User: Which surface of the target does this minibinder cover? The target is a large polyvalent protein-associated domain-containing protein from Bacteria candidate phyla.

Target sequence: MMYKTYKDKIKKIFDKTEKVKCPAFDNEEINFNAKGINHLLFKGDRSQRDSKRIETNIRLLPSAIYLLQNATFWQEESTYEKGERIYKYWAFEAVVKDRRIKVIVRQVGNSKKHFWSVIPAWRRDKFGILNAKSRNLEEWES

Starting binder: MMTFEDVERNPELRALAEYGAELARGGKPVRVPVEFVDDEGNEHDLTLFFYDGELPRIRSHVRAAQ

Backbone model:
Amino acid sequence: MMYKTYKDKIKKIFDKTEKVKCPAFDNEEINFNAKGINHLLFKGDRSQRDSKRIETNIRLLPSAIYLLQNATFWQEESTYEKGERIYKYWAFEAVVKDRRIKVIVRQVGNSKKHFWSVIPAWRRDKFGILNAKSRNLEEWES
Amino acid sequence: MMTFEDVERNPELRALAEYGAELARGGKPVRVPVEFVDDEGNEHDLTLFFYDGELPRIRSHVRAAQ
Repeated sequence: MMYKTYKDKIKKIFDKTEKVKCPAFDNEEINFNAKGINHLLFKGDRSQRDSKRIETNIRLLPSAIYLLQNATFWQEESTYEKGERIYKYWAFEAVVKDRRIKVIVRQVGNSKKHFWSVIPAWRRDKFGILNAKSRNLEEWES
Repeated sequence: MMTFEDVERNPELRALAEYGAELARGGKPVRVPVEFVDDEGNEHDLTLFFYDGELPRIRSHVRAAQ
């Protein structure tokens, strides 16, 4: 499969979306820009991701957008400092259309937040047992 | 980024998380703070948050080694 075709599919969705307001960030806007596109296509070492992984993540993009538009809280928050560079990450997990997904939002320094990643997520840790009732985003909003 | 997958893979962190999750079933929110240095020398300040009937949360701050 051609990675140019994947980039075109992602860019079509990103250009249509541009930004989303996220309730968890007090309706602050999250940008859908080139940083997210590149991260969907390439690993951290700049190598291309497996095509089946890319295809799956493209299919999840509409659900990721829906999640970010409706999520009221994140589950994971990380700050990474190296020298003067500060990177912040927020991960949201929810069940959308019967699929558990994880969506990651990133901020570099004081710039605007941007979409970083969407992946399928599997319920596999014991720590979710306390919250096993979380099934889809509509229930999270309640 | 430190995730609950990373916590699950580390037996010591997993044990702390399981204990914190069990305590939270008593109805009060539970915080489990952990500090450590990883094999690469990065400093980690990790806090796990457990709730009764809600998804747990994690906050981490990583300061890279020199």

Reply: It covers an exposed strand, target Gln75 to Glu81, which the binder's third strand pairs with through backbone hydrogen bonds. Beside that, the binder's helices meet a target loop around Phe127. None of these binders has been made or assayed, so structures and binding effects alike are computed. Each mutant is compared with the parent, the best design so far.

User: Binder Glu8 grazes target Phe127, while Ala64, just past the third strand, touches target Tyr80 and Lys82 and pairs with Glu81's backbone. Briefly, how do leucine in place of Glu8 and arginine in place of Ala64 change binding?

Reply: They erode predicted binding. The mutant has no reliable placement on the target, so its contacts are unknown and neither mutation can be singled out.

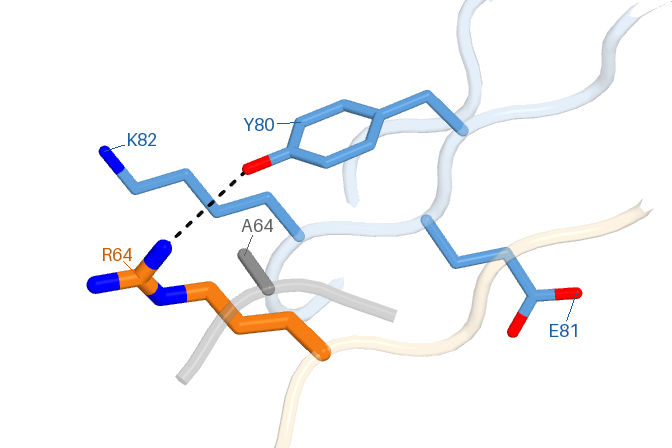
Arginine in place of binder Ala64 near target Tyr80, Glu81 and Lys82, with the old side chain gray, the new one orange and target residues blue. Dashes in these pictures mark polar contacts in a single prediction; the text follows the consensus of the predictions, so the two can differ.

User: Binder Val7 brushes target Phe127; Ile58 pairs with target Gln75 and Glu77 and touches Glu76. I'm considering glutamate in place of Val7 with methionine in place of Ile58. Better or worse than the parent?

Reply: Worse; predicted binding drops, and the docking becomes uncertain. Either a charge near the target's phenylalanine or the loss of a strand-favoring, beta-branched residue could be responsible.

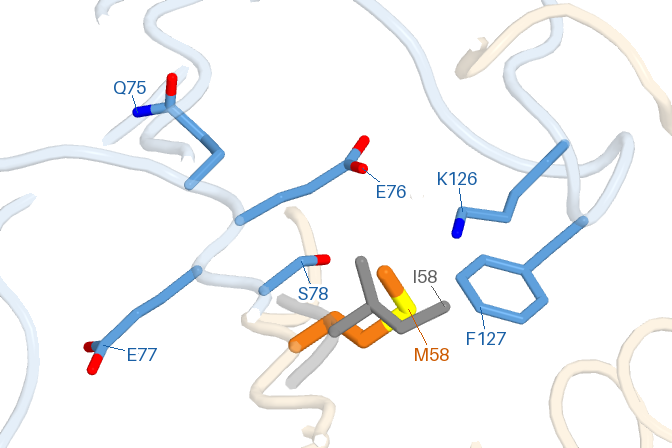
Methionine in place of binder Ile58, with target Gln75, Glu76, Glu77 and Phe127.

User: Glu5, in the binder's first helix, forms a salt bridge with target Arg124. What's aspartate in place of Glu5 likely to do?

Reply: Likely nothing to predicted binding, so the parent stays. The shorter side chain keeps no steady target contact, while binder Pro56 picks up target Ile129. That salt bridge seems dispensable.

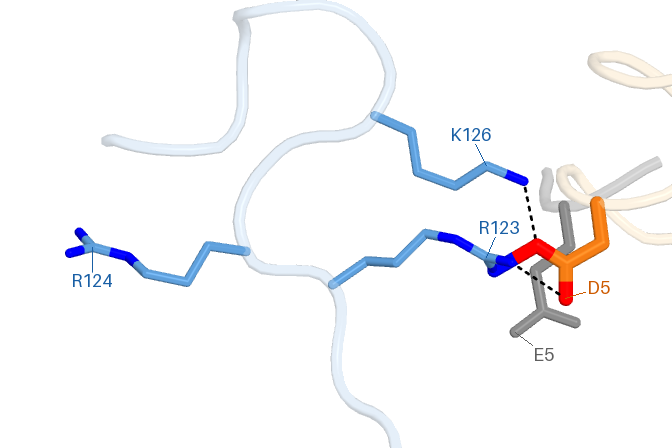
Aspartate in place of binder Glu5, near target Arg123, Arg124 and Lys126.

User: Binder Leu55 touches target Gln75 and Asn131, just ahead of the strand-pairing Ile58. True or false: glycine in place of Leu55 with histidine in place of Ile58 binds less tightly than the parent.

Reply: True, it is predicted to bind less tightly, with no dependable bound structure. Glycine removes a side chain and loosens the backbone, and histidine favors strands less than isoleucine does, so either might unsettle the pairing.

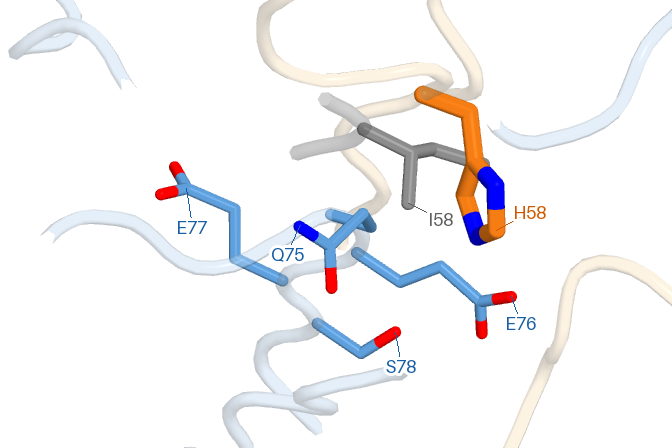
Histidine in place of binder Ile58, opposite target Gln75 through Ser78.

User: Glu54, early in the binder's third strand, only skims target Leu130. How does arginine in place of Glu54 change binding?

Reply: It leaves predicted binding as is, and isn't kept. Arginine finds no lasting partner on the target, which suggests that charge matters little at this fringe position.

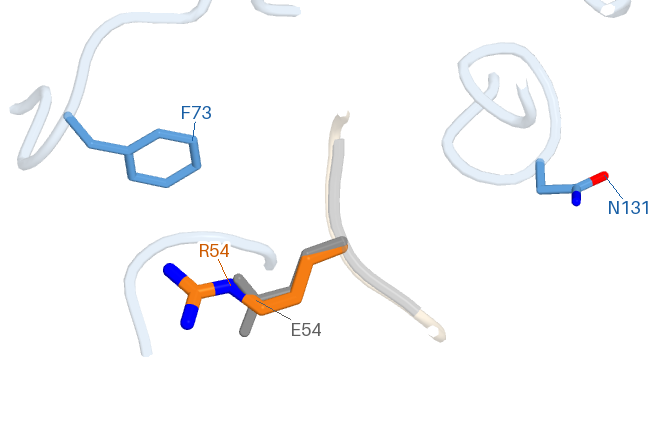
Arginine in place of binder Glu54, with target Phe73 and Asn131.

User: Binder His61 lies against target Thr79 and Glu81, hydrogen bonding to the latter. Before I order asparagine in place of His61, is it better or worse?

Reply: Worse; modelled binding falls, and no clear binding mode emerges. Asparagine can also donate hydrogen bonds, but it may be too short to reach the glutamate or replace the ring's packing.

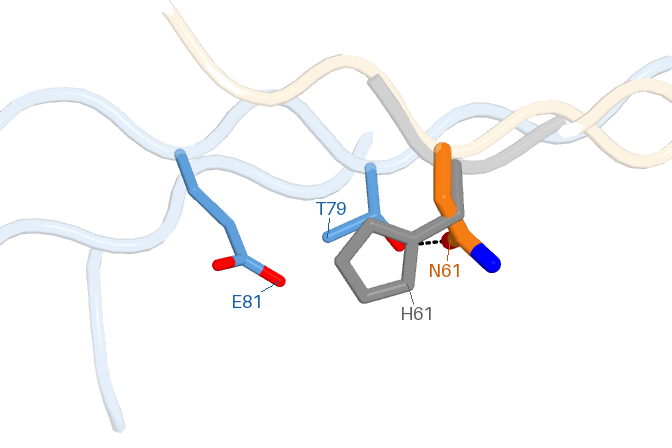
Asparagine in place of binder His61, beside target Thr79 and Glu81.

User: Phe50, in the binder's second strand, rests against target Phe127, and binder Glu54 skims target Leu130. What's glutamine in place of both Phe50 and Glu54 likely to do?

Reply: Likely diminish binding, by the prediction, which cannot place this mutant reliably. Losing the aromatic contact is a plausible cause, since position 54 tolerates arginine, but neither glutamine is examined alone.

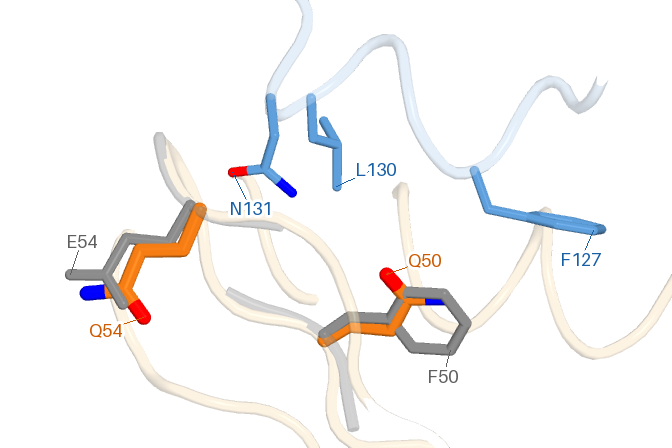
Glutamine in place of binder Phe50 and Glu54, overlaid on the parent's pose, with target Phe127, Leu130 and Asn131.

User: Ala21, in the binder's second helix, touches target Leu130. True or false: leucine in place of Ala21 weakens binding.

Reply: False; computed binding is roughly equal, and the parent stands. Leucine contacts target Phe127 instead, as binder Glu8 now does too. This looks like an even trade of contacts.

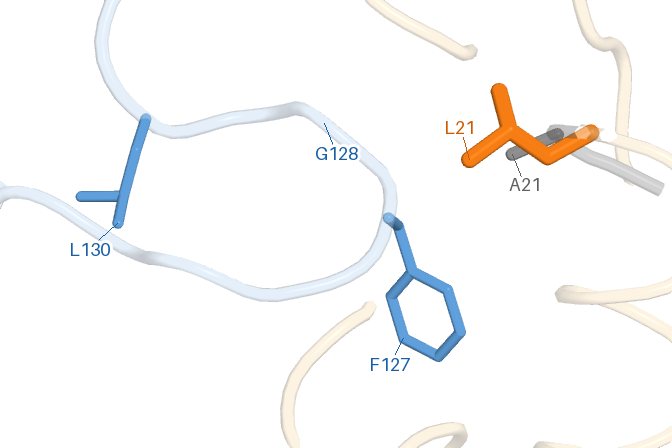
Leucine in place of binder Ala21, near target Phe127, Gly128 and Leu130.

User: Phe4, in the binder's first helix, also meets target Phe127. How does tyrosine in place of Phe4 change binding?

Reply: It leaves expected binding where it is, so phenylalanine stays. The binder shifts, and the tyrosine lies against target Glu76. Either aromatic ring seems acceptable here.

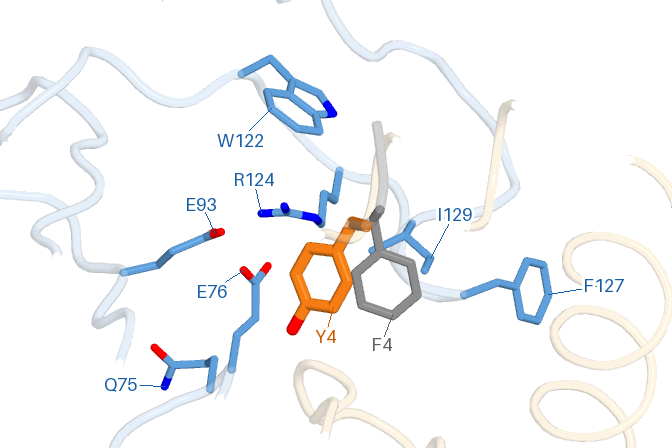
Tyrosine in place of binder Phe4, with target Gln75, Glu76, Arg124 and Phe127.

User: Binder Ala17 touches target Phe127 from the second helix. If I order leucine in place of Ala17, should I expect better or worse binding?

Reply: Neither; the prediction is about the same, and the parent is unchanged. The binder repositions, leucine makes no consistent target contact, and binder Met1 loses target Ala91. The added bulk apparently finds nothing to grip.

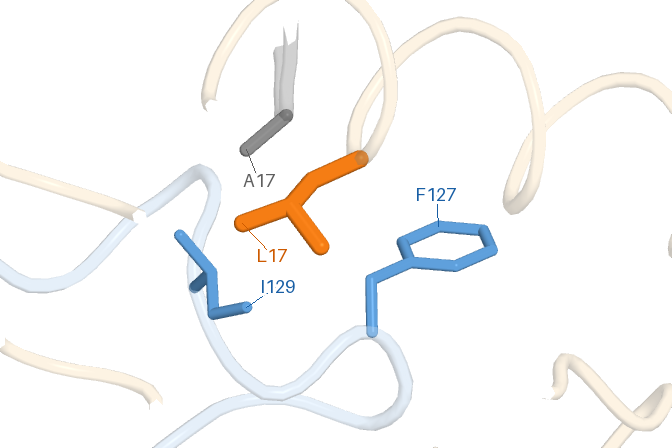
Leucine in place of binder Ala17, with target Phe127 and Ile129.

User: Binder Ser60 pairs with the backbone of target Glu77 and Thr79 and hydrogen bonds to Ser78. What's aspartate in place of Ser60 likely to do?

Reply: Likely enhance binding, by the prediction, and this mutant becomes the parent. Aspartate keeps the backbone pairing but loses the bond to target Ser78. Elsewhere, binder Met1 gains target Trp90, and binder Glu5 forms a salt bridge with target Lys102. Those may contribute; the local contacts don't explain the gain.

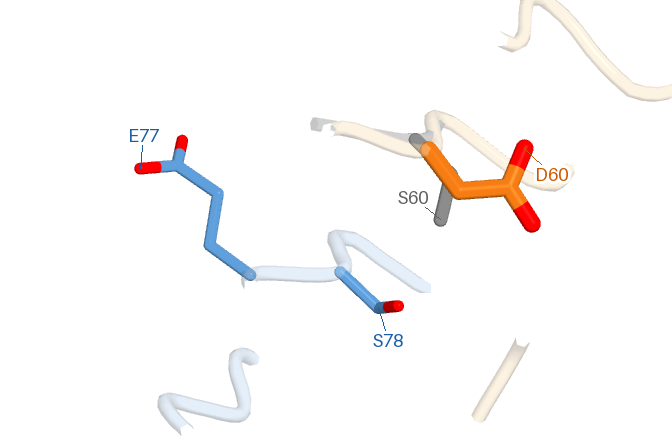
Aspartate in place of binder Ser60, beside target Glu77 and Ser78.

User: Binder Ala64 still touches target Tyr80 and Lys82 and pairs with Glu81. True or false: tryptophan in place of Ala64 binds less tightly than this new parent.

Reply: True, it is predicted to bind far less tightly. No trustworthy complex emerges, but the large ring may not fit where the paired strands end.

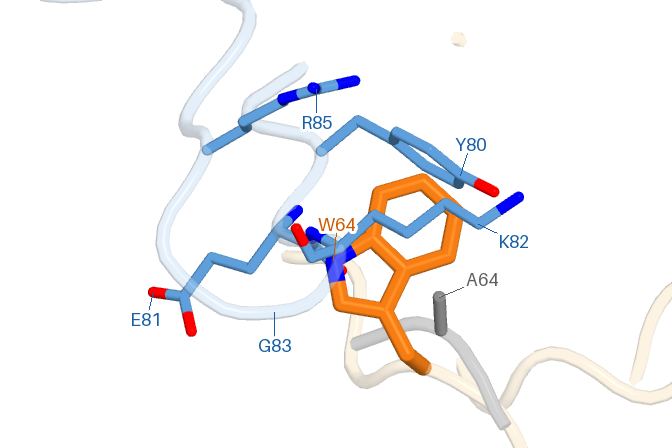
Tryptophan in place of binder Ala64, overlaid on the parent's pose, with target Tyr80, Glu81 and Lys82.

User: Next door, binder Arg63 makes only glancing contact with target Glu81. Briefly, what does glutamine in place of Arg63 do?

Reply: It sharply erodes predicted binding and leaves the binder's position unresolved. So light a contact doesn't explain so large a loss, though arginine's positive charge may complement this glutamate-rich target strand.

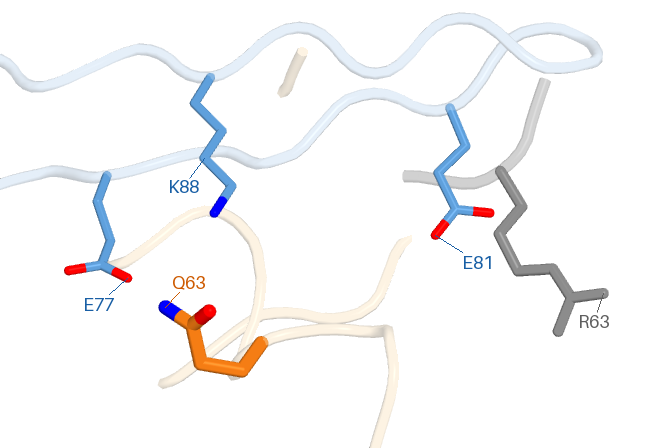
Glutamine in place of binder Arg63, overlaid on the parent's pose, with target Glu77, Glu81 and Lys88.

User: In this parent, Pro56 of the binder's third strand touches target Ile129. I'm weighing tryptophan in place of Pro56. Better or worse?

Reply: Far better; predicted binding improves greatly, making this the parent. Tryptophan settles against target Phe73 and Leu137, and the binder shifts. Binder Phe4, Pro29 and Phe49 gain target Gln75, Trp140 and Glu141, respectively. Binder Ala17 and Glu18 leave target Phe127, and binder Leu55 leaves target Gln75. The broad ring probably buries a hydrophobic patch beyond proline's reach, and removing proline may also regularize the strand.

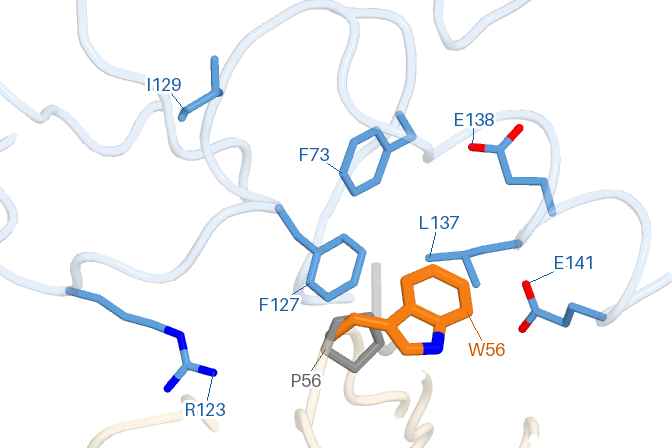
Tryptophan in place of binder Pro56, with target Phe73, Phe127, Ile129 and Leu137.

User: After that shift, binder Ala64 retains its contacts with target Tyr80, Glu81 and Lys82. What's tryptophan in place of Ala64 likely to do now?

Reply: Likely diminish binding greatly, according to the prediction. Tryptophan keeps the same contacts, backbone pairing included, so they don't explain the loss. Accommodating its bulk may carry a cost, which would fit the earlier tryptophan and arginine mutants here.

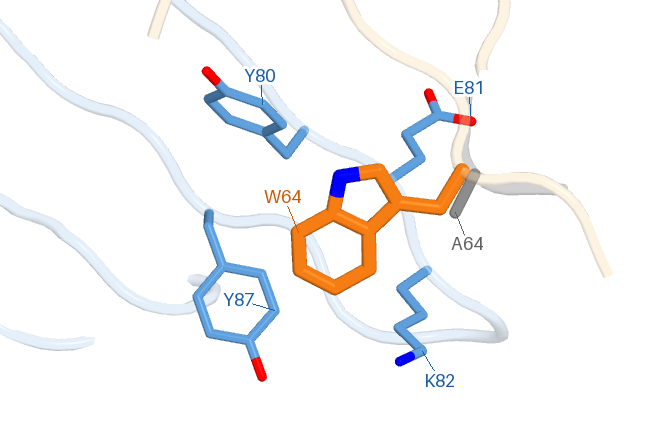
Tryptophan in place of binder Ala64, near target Tyr80, Glu81, Lys82 and Tyr87.

User: Binder Phe49 touches target Trp140 and Glu141, and binder Ile58 pairs with target Gln75 and Glu77. True or false: leucine in place of Phe49 with valine in place of Ile58 binds less tightly.

Reply: False; it is predicted to bind more tightly, and both mutations are kept. Leucine holds target Trp140 but not Glu141, and valine preserves the pairing. Binder Phe50 gains a backbone hydrogen bond to target Trp140, while binder Trp56 and Arg57 gain target Lys133 and Phe73, respectively. Smaller side chains may allow a closer fit, with valine retaining beta branching, but their contributions can't be separated.

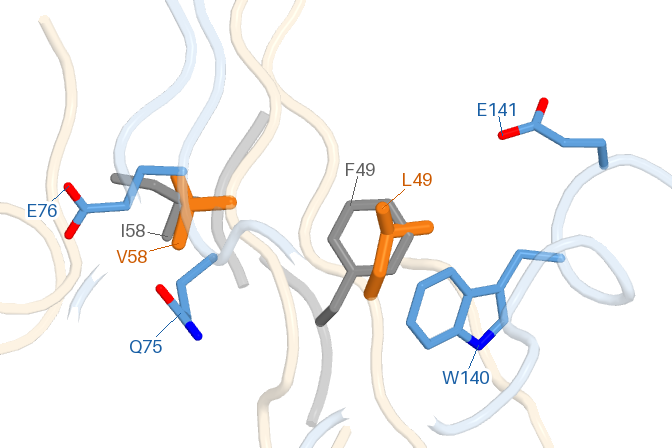
Leucine in place of binder Phe49 and valine in place of Ile58, with target Gln75, Glu76, Trp140 and Glu141.

User: Which design is best overall, and what does this target want?

Reply: The best carries Leu49, Trp56, Val58 and Asp60, and is predicted to bind far better than the start.

Final binder: MMTFEDVERNPELRALAEYGAELARGGKPVRVPVEFVDDEGNEHDLTLLFYDGELWRVRDHVRAAQ

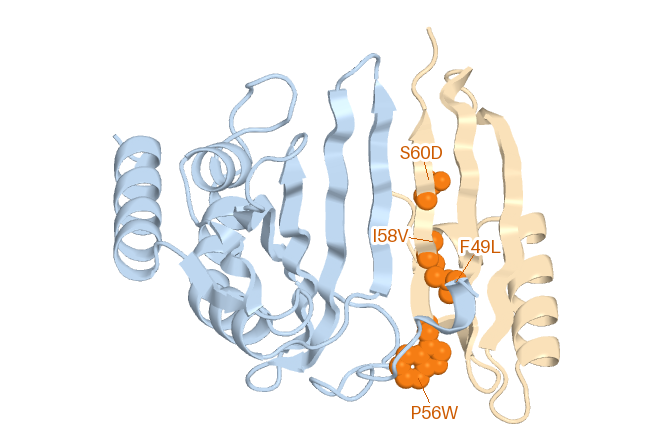
The final complex, with the target pale blue, the binder pale orange and side chains that differ from the start as orange spheres.

The predictions favor a binder strand whose positions 58, 60, 62 and 64 pair with the backbone of target Gln75 through Glu81. Along it, they favor a beta-branched residue at 58, aspartate over serine at 60, histidine at 61, arginine at 63 and a small residue at 64. Binder Arg59 adds salt bridges to target Glu77 and Glu141.

They also favor hydrophobic cover alongside: above all a large aromatic at binder 56, against target Phe73, Leu137 and Trp140, with binder Pro29 and Leu49 also meeting that target tryptophan. The single mutations at binder 4, 5, 17, 21 and 54 make little predicted difference in the starting design.

They disfavor bulk at binder 64 and swapping His61 or Arg63 for a shorter amide. Glutamate at 7, leucine at 8, glutamine at 50, glycine at 55, and methionine or histidine at 58 also warrant caution, though each appears only alongside another mutation.